# Reading a nanobody's interface with AP4A hydrolase

The starting design is a 118-residue nanobody that sits against bacterial AP4A hydrolase using all three CDRs and part of its framework. None of these binders was made or assayed, so every structure and binding effect here is a prediction.

Target sequence: MKKEFSAGGVLFKDGEVLLIKTPSNVWSFPKGNIEPGEKPEETAVREVWEETGVKGEILDYIGEIHYWYTLKGERIFKTVKYYLMKYKEGEPRPSWEVKDAKFFPIKEAKKLLKYKGDKEIFEKALKLKEKFKL

Starting nanobody: EVQLVESGGGLVQPGGSLTLSCAASGSTFSEYNFAWYRQAPGKKRELVAGITTSGTTFYMDSVKGRFTISRDNAKNSVYLQMNSLRAEDTAVYYCAARHVSHDDERYWGQGTLVTVSS

Structure prediction before any mutation:
């Protein structure tokens, strides 16, 4: 069994949340693989910036999601840890990894998110957001 | 599966120029976006520049106007032209590739060392 570990961020600015548009044309949260020697928190901040051009600060851990995927005939069990983040600076832009990046109002983001895991993480993030007055 | 091999690194004086090359093989080159990353001693790896299949480019602020990323589909190669080099550009430079339609597919080269020193 092959395992893969990633981290990402649910980042808020002025009551809106940052999403990216994946290569497969799905809106989701920015995330990426944890590099050797990197803590999940460090990965989340780095990947949010690399994929979107936005710099954020971690406020708390939200939780994790799991899913299987197949690459080159091998089944991979992927775990993604998500962190609640607040906006520091930068303007969203496409990158070599994602087709688009944009802030959305919460109601619109709920409609755009398609994967069950993303929806679950967002609900947890919204509850946690109240604690930090985001 | 994409295999990436970087070359062109070396020792150069401040203000000098170098061209890095990344040869890609094992898959359809035109289906991949590419990037150059770098890692200086004691620092985390950072994105330097990226290029899409359509030729759209992206740069980190500190290299804009000095570095140019390009791709040659006929030679299955990606290049990083580095001009006006500074000591802070000293790092191992890595080529990376990502498929344009597969969300979880990313590849790395082995790296090539660039040293900017008198």
């Amino acid at each position: 069994m092959k395992k893969e570990f990633s981290a990402g961020g649910v980042l808020f600015k002025d009551g809106e949340v940052l999403l990216i548009k994946t290569p497969s044309n799905v809106w989701s949260f920015p995330k990426g693989n944890i590099e050797p020697g990197e803590k999940p928190e460090e990965t989340a901040v780095r990947e949010v910036w690399e994929e979107t051009g936005v710099k954020g600060e971690i406020l708390d851990y939200i939780g994790e999601i799991h899913y299987w995927y197949t690459l080159k005939g091998e089944r991979i069990f992927k775990t993604v840890k998500y962190y609640l983040m607040k906006y520091k600076e930068g303007e969203p832009r496409p990158s070599w990894e994602v087709k688009d990046a944009k802030f959305f109002p919460i109601k619109e983001a709920k409609k755009l998110l398609k994967y069950k895991g993303d929806k679950e993480i967002f609900e947890k993030a919204l509850k946690l957001k109240e604690k930090f007055k985001l | 599966e994409v295999q990436l091999v970087e070359s062109g690194g070396g020792l150069v004086q401040p203000g000098g120029s170098l061209t890095l090359s990344c040869a890609a093989s094992g898959s359809t080159f035109s289906e991949y976006n590419f990037a150059w990353y770098r890692q200086a001693p004691g620092k985390k790896r950072e994105l330097v520049a990226g290029i899409t299949t359509s030729g759209t480019t992206f740069y980190m602020d500190s290299v804009k106007g000095r570095f140019t990323i390009s791709r040659d589909n006929a030679k299955n190669s990606v290049y990083l032209q580095m001009n006006s080099l500074r000591a802070e550009d000293t790092a191992v430079y890595y080529c990376a590739a990502r498929h344009v339609s597969h969300d979880d597919e990313r590849y790395w080269g082995q790296g090539t060392l660039v040293t900017v020193s008198s």

Numbering runs sequentially along each chain, with no antibody scheme. Target Trp96, a loop residue, is surrounded by binder Asn33, Ala35, Tyr37, Leu47, Phe58, Ala96, Arg98 and Arg106. Both arginines also pair with target Glu97, while framework Lys44 and Arg45 pair with target Glu42 and Glu35. Elsewhere, CDR3 reaches target Ser24, Tyr69, Leu71, Lys72 and Lys78.

Every swap is in the binder, and each mutant is compared with the parent sequence, meaning the best design so far.

## CDR3 and the surroundings of target Trp96

If Ser101→Met/Asp104→Trp is applied, binding is predicted to go down. Met101 only grazes target Ser24. Trp104 keeps the contact with target Tyr69 and adds Leu71, but gives up the salt bridge to Lys78, and binder Asp103 loses its hydrogen bonds to target Ser24. Either swap could be responsible.

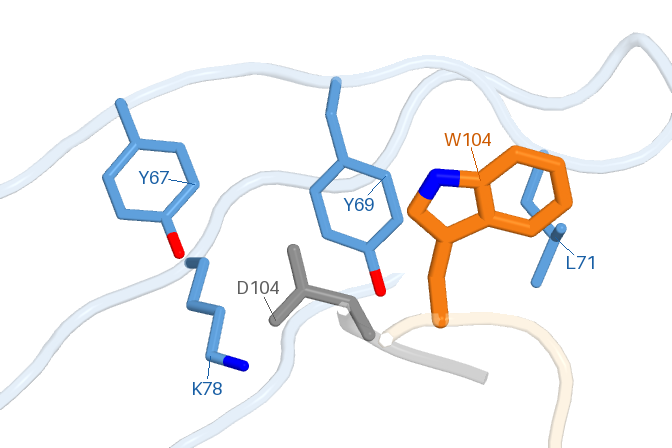
Asp104→Trp, with the old side chain gray, the new one orange, and target Tyr67, Tyr69, Leu71 and Lys78 blue. Here and below, any dashes link polar atoms that lie close in one sampled model; some don't hold up in repeat predictions, and the text doesn't count them.

The next change is Ala35→Leu, and the predicted hold is far looser. This CDR1 alanine rests its methyl group against target Trp96. With leucine there is no reliable pose, which suggests too little room for the extra carbons.

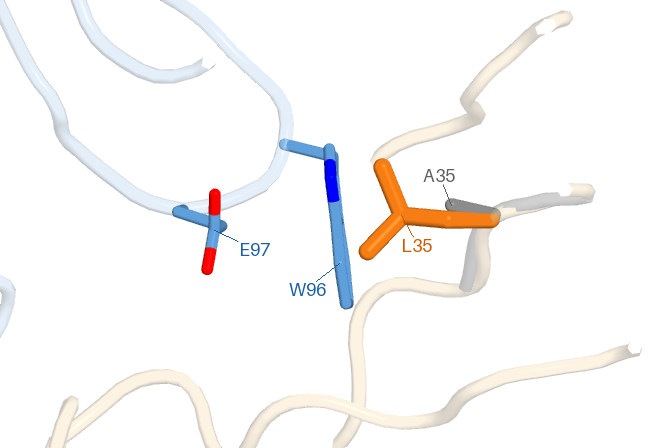
Ala35→Leu laid onto the parent's pose, beside target Trp96 and Glu97.

As for Ser101→Leu, it leaves predicted affinity about as is. Serine only brushes target Pro23 and Ser24, and leucine finds no lasting partner. Binder Glu1 picks up a contact with target Lys72, but the swap is not kept.

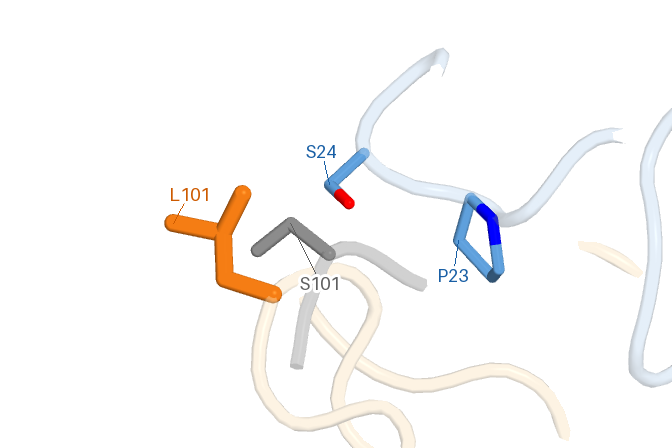
Ser101→Leu near target Pro23 and Ser24.

Once Arg106→Lys is made, the modelled interaction is strengthened. Lysine preserves the packing against target Trp96 and the salt bridge to Glu97, and now lies against that glutamate too. Binder Phe58 also gains target Arg93. The slimmer cation may simply fit better, and this mutant becomes the parent sequence.

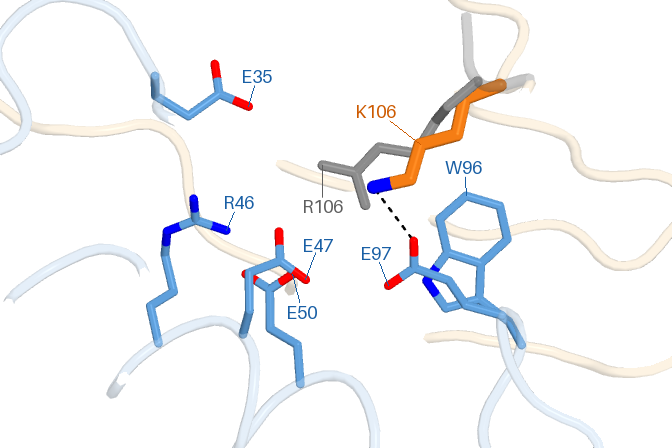
Arg106→Lys among target Arg46, Glu47, Glu50, Trp96 and Glu97.

Computed affinity following Asp103→Tyr turns out lower. This CDR3 aspartate hydrogen-bonds to both the backbone and side chain of target Ser24. Tyrosine lies against target Thr22 and Pro23 instead, and the pose shifts. New salt bridges form elsewhere, but apparently do not make up for those hydrogen bonds and for lost packing, such as binder Leu47 against target Trp49.

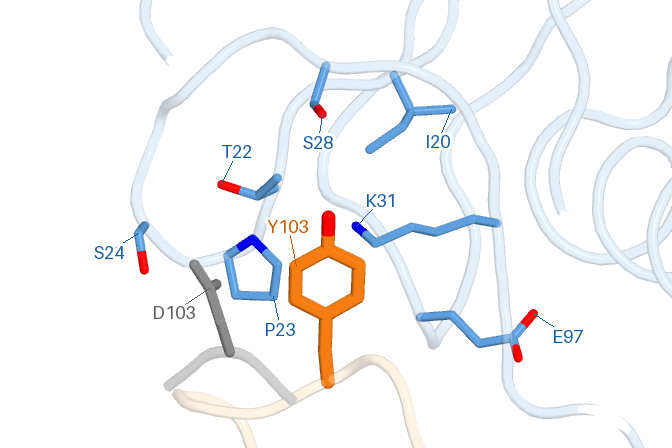
Asp103→Tyr with target Thr22, Pro23, Ser24 and Lys31.

With Arg98→Trp applied, binding is expected to fall sharply. The CDR3 arginine does two jobs, lying against target Trp96 and Glu97 while pairing with the latter's charge. Tryptophan is neutral and rigid, so charge or shape could be the trouble. The mutant cannot be placed with confidence.

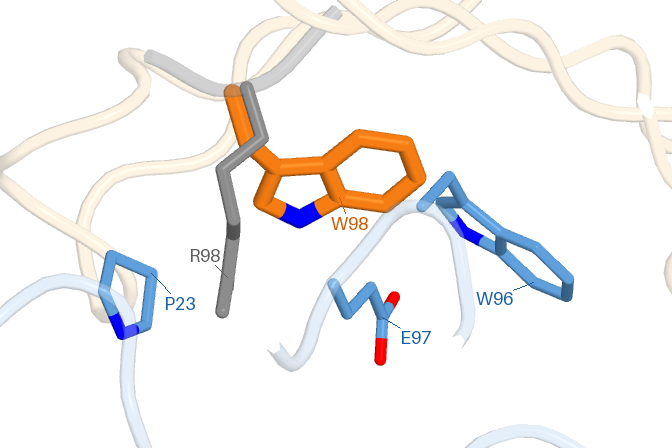
Arg98→Trp near target Pro23, Trp96 and Glu97.

Make the double CDR3 change His99→Leu/His102→Met, and the predicted grip is looser. Both histidines only skim target Pro23. Leu99 has no stable contact, while Met102 reaches target Leu71. Salt bridges appear elsewhere, but binder Tyr37 loses its hydrogen bond to target Trp96 and some framework packing goes, which may outweigh the gains.

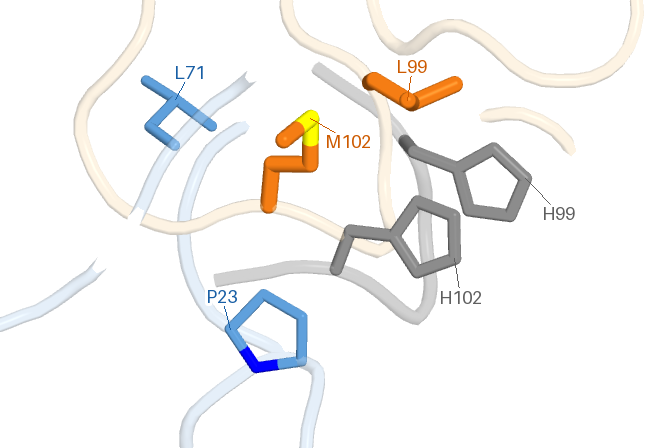
His99→Leu/His102→Met with target Pro23 and Leu71.

The pair Ala35→Ile/Ala96→Phe greatly weakens predicted affinity. These alanines, in CDR1 and at the base of CDR3, both touch target Trp96, and enlarging them together leaves no dependable pose. They probably crowd out the indole ring, though their effects cannot be separated.

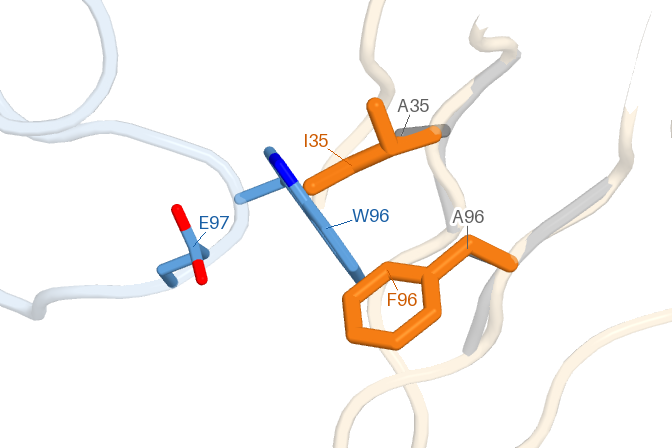
Ala35→Ile/Ala96→Phe laid onto the parent's pose, beside target Trp96 and Glu97.

After Asp103→Gln, the modelled interaction is undermined. Glutamine can form hydrogen bonds, but it is longer and uncharged, and it holds on to neither target Ser24 nor anything else. Being polar is apparently not enough here.

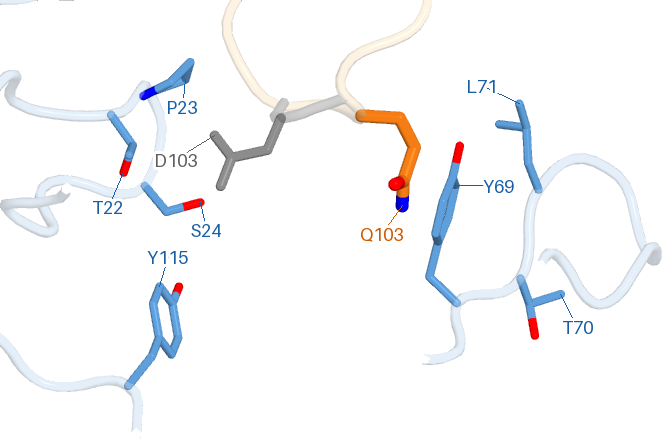
Asp103→Gln with target Pro23, Ser24, Tyr69 and Leu71.

Predicted affinity following Ser101→Leu/Asp103→Tyr comes out lower. Leu101 again has no steady partner, and Tyr103 again trades the bonds to target Ser24 for contact with Thr22 and Pro23. Given the two single mutants, the tyrosine is the likely cause.

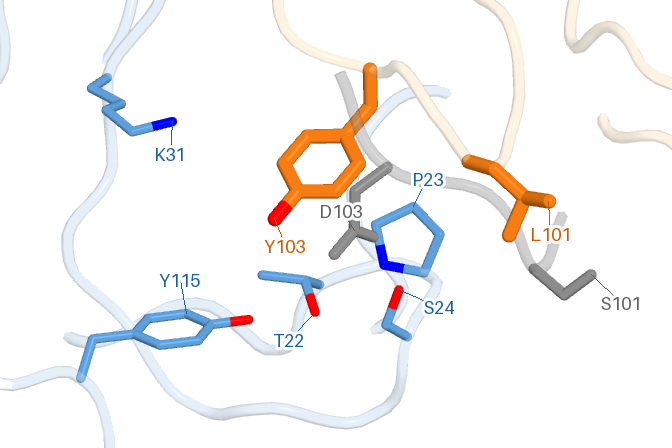
Ser101→Leu/Asp103→Tyr near target Thr22, Pro23 and Ser24.

If Ala35→His goes in, binding is predicted to drop steeply. An imidazole replaces the methyl that touched target Trp96, and no trustworthy pose emerges. A polar ring fares like leucine, pointing to size as the problem.

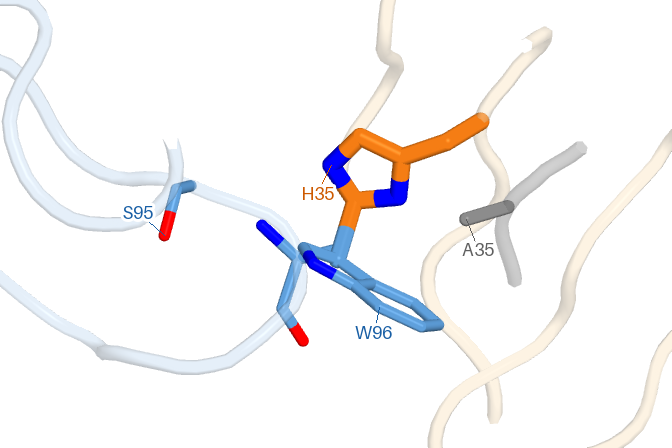
Ala35→His beside target Ser95 and Trp96.

## Target Tyr69 and the Trp96 loop

Change Asp104→Phe, and the computed hold is tighter. In the current parent sequence, Asp104 touches target Tyr69 but lacks the starting design's salt bridge to Lys78. Phenylalanine meets the same tyrosine, plausibly offering a better surface for ring packing at little electrostatic cost. The earlier tryptophan was bulkier, replaced an engaged aspartate and came with a second swap. Phe104 joins Lys106 in the parent sequence.

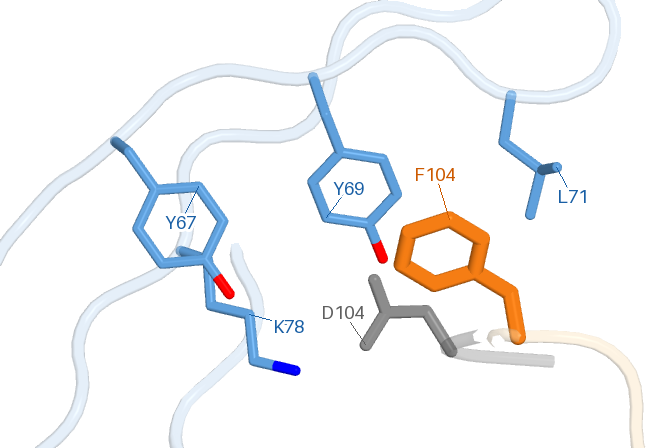
Asp104→Phe with target Tyr67, Tyr69, Leu71 and Lys78.

Lys106→Val, for its part, leaves predicted affinity roughly where it was. Valine still touches target Trp96 but loses the salt bridge to Glu97, and binder Arg98 loses a hydrogen bond to that glutamate's backbone. The charge at binder position 106 therefore looks dispensable in this background, though the parent sequence keeps lysine.

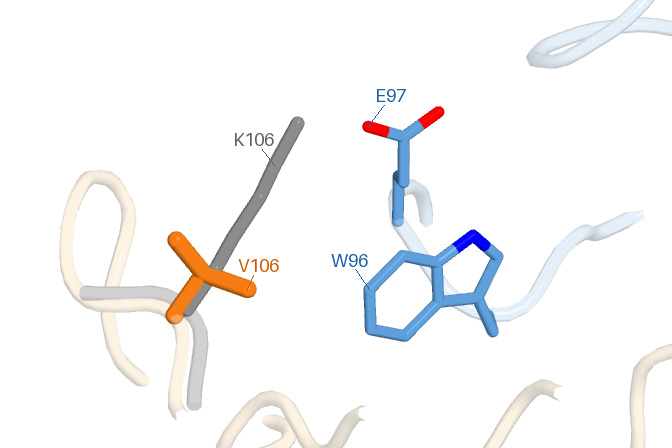
Lys106→Val beside target Trp96 and Glu97.

Once Asn33→Val/Ala35→Ile is made in CDR1, the modelled interaction is badly undermined. Binder Asn33 hydrogen-bonds to the backbone of target Trp96, which a valine side chain cannot do, and isoleucine again enlarges position 35. No reliable pose results, and the cost of losing the asparagine alone remains unknown.

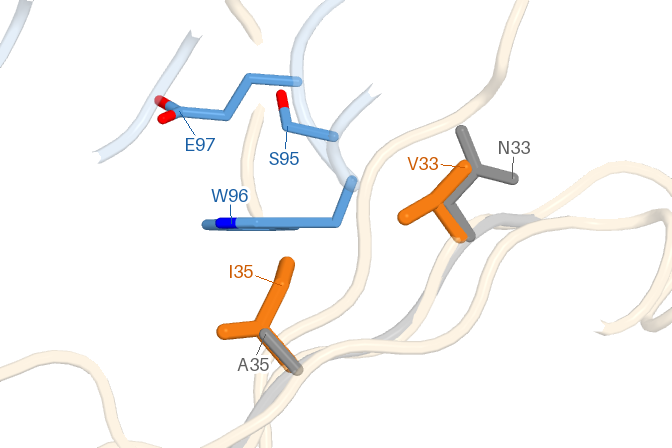
Asn33→Val/Ala35→Ile laid onto the parent's pose, with target Ser95, Trp96 and Glu97.

Expected affinity following His99→Gln turns out far lower. Histidine makes only glancing contact with target Pro23, and glutamine makes none that lasts. The contacts do not explain so large a loss, although an effect on the shape of CDR3 is possible.

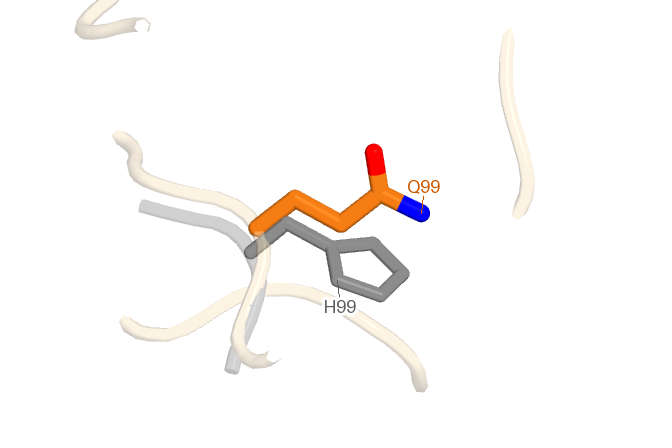
His99→Gln, with no target residue close enough to draw.

If Ala35→Val is applied, predicted binding goes down a long way. Valine still touches target Trp96, but hydrogen bonds disappear from binder Tyr37 to that tryptophan, and from binder Arg98 and Asp103 to the backbones of target Glu97 and Ser24. Just two extra methyl groups seem enough to disturb how the interface seats.

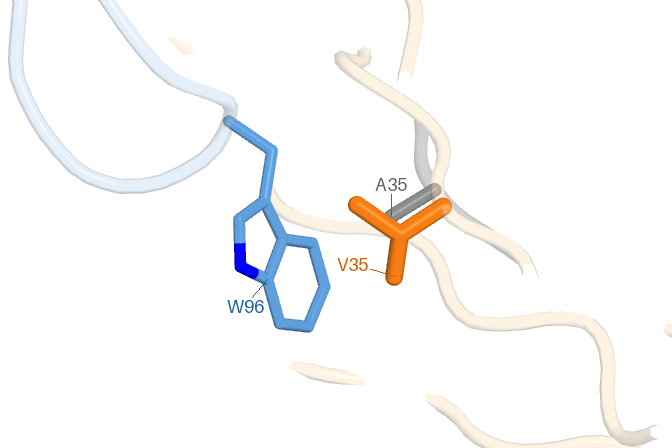
Ala35→Val against target Trp96.

## CDR3 along the target's strands

With the change Glu105→Tyr, the predicted hold is far looser. The parent's glutamate leans on target Leu71. A ring might seem a reasonable partner for leucine, but the mutant has no convincing pose, so there are no new contacts to explain the result.

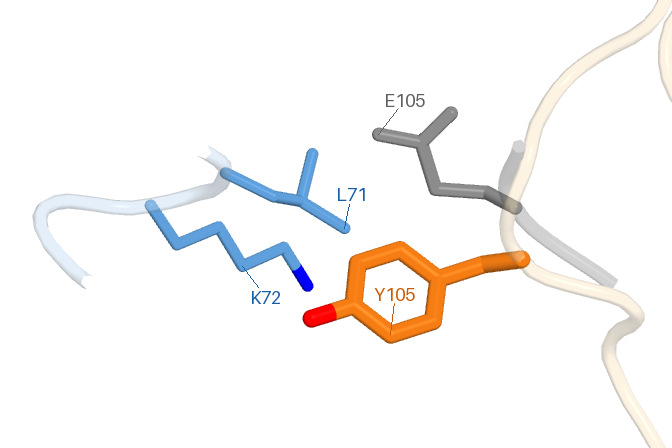
Glu105→Tyr laid onto the parent's pose, near target Leu71 and Lys72.

The pair Phe104→Asp/Glu105→Arg improves predicted affinity. Arg105 keeps the contact with target Leu71 and adds a salt bridge to Glu4. The pose shifts, and the restored Asp104 sits away from target Tyr69, pairing with target Lys31 and Lys78, hydrogen-bonding to target Ser6 and Asn33, and touching Gly32. It also lies near the like charge of target Glu4, which the new arginine may offset. Binder Arg98 gains a salt bridge to target Glu51, while binder Asp61 loses one to target Lys55. Both swaps are kept.

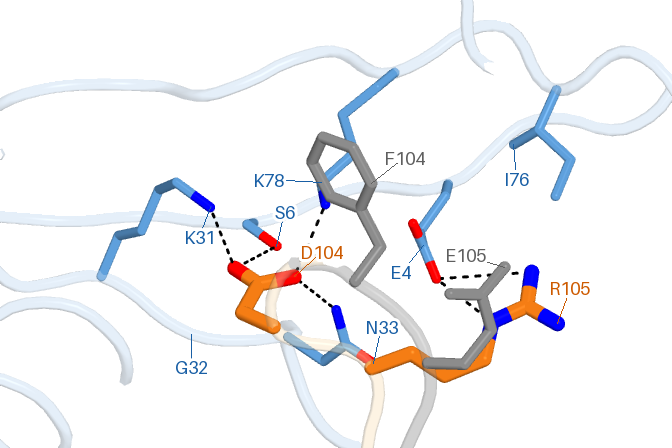
Phe104→Asp/Glu105→Arg, with the old binder laid onto the new pose, among target Glu4, Ser6, Lys31, Asn33 and Lys78.

## The whole interface

That last mutant is the best overall, and is predicted to bind far better than the start, with a confidently modelled interface. Its net difference is only Glu105→Arg/Arg106→Lys. Since the earlier Lys106 parent already had Asp104, the advance over that design traces to Arg105.

Final nanobody: EVQLVESGGGLVQPGGSLTLSCAASGSTFSEYNFAWYRQAPGKKRELVAGITTSGTTFYMDSVKGRFTISRDNAKNSVYLQMNSLRAEDTAVYYCAARHVSHDDRKYWGQGTLVTVSS

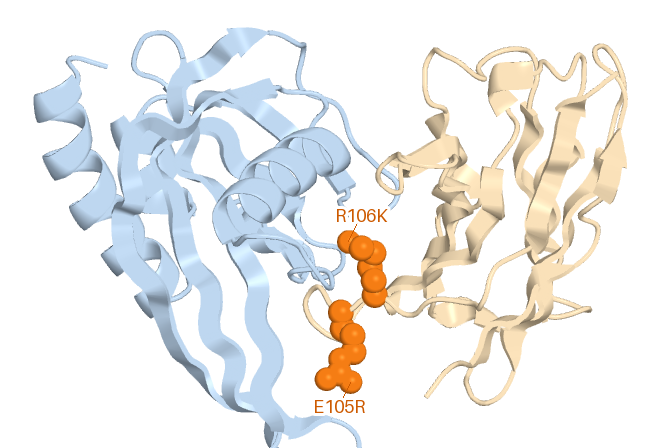
The final complex, with the target pale blue, the binder pale orange, and side chains that differ from the start as orange spheres.

The predictions favor, above all, a close-fitting pocket for target Trp96. Keep alanine at binder position 35, where every larger residue tried does much worse. Keep Arg98 for its packing and its pairing with target Glu97 and Glu51. Binder Asn33, Tyr37, Leu47, Phe58 and Ala96 complete the pocket, and Lys44 and Arg45 meet nearby target glutamates, though none of these is tested alone.

Along CDR3, the predictions favor aspartates at 103 and 104, which end up facing target Lys31 and Lys78, followed by arginine at 105 and lysine at 106. Phenylalanine also suits 104 in the earlier pose, where valine is tolerated at 106. Leucine at 101 adds nothing. Avoid large aromatics at 98, 103 and 105, and leave His99 in place even though it scarcely meets the target.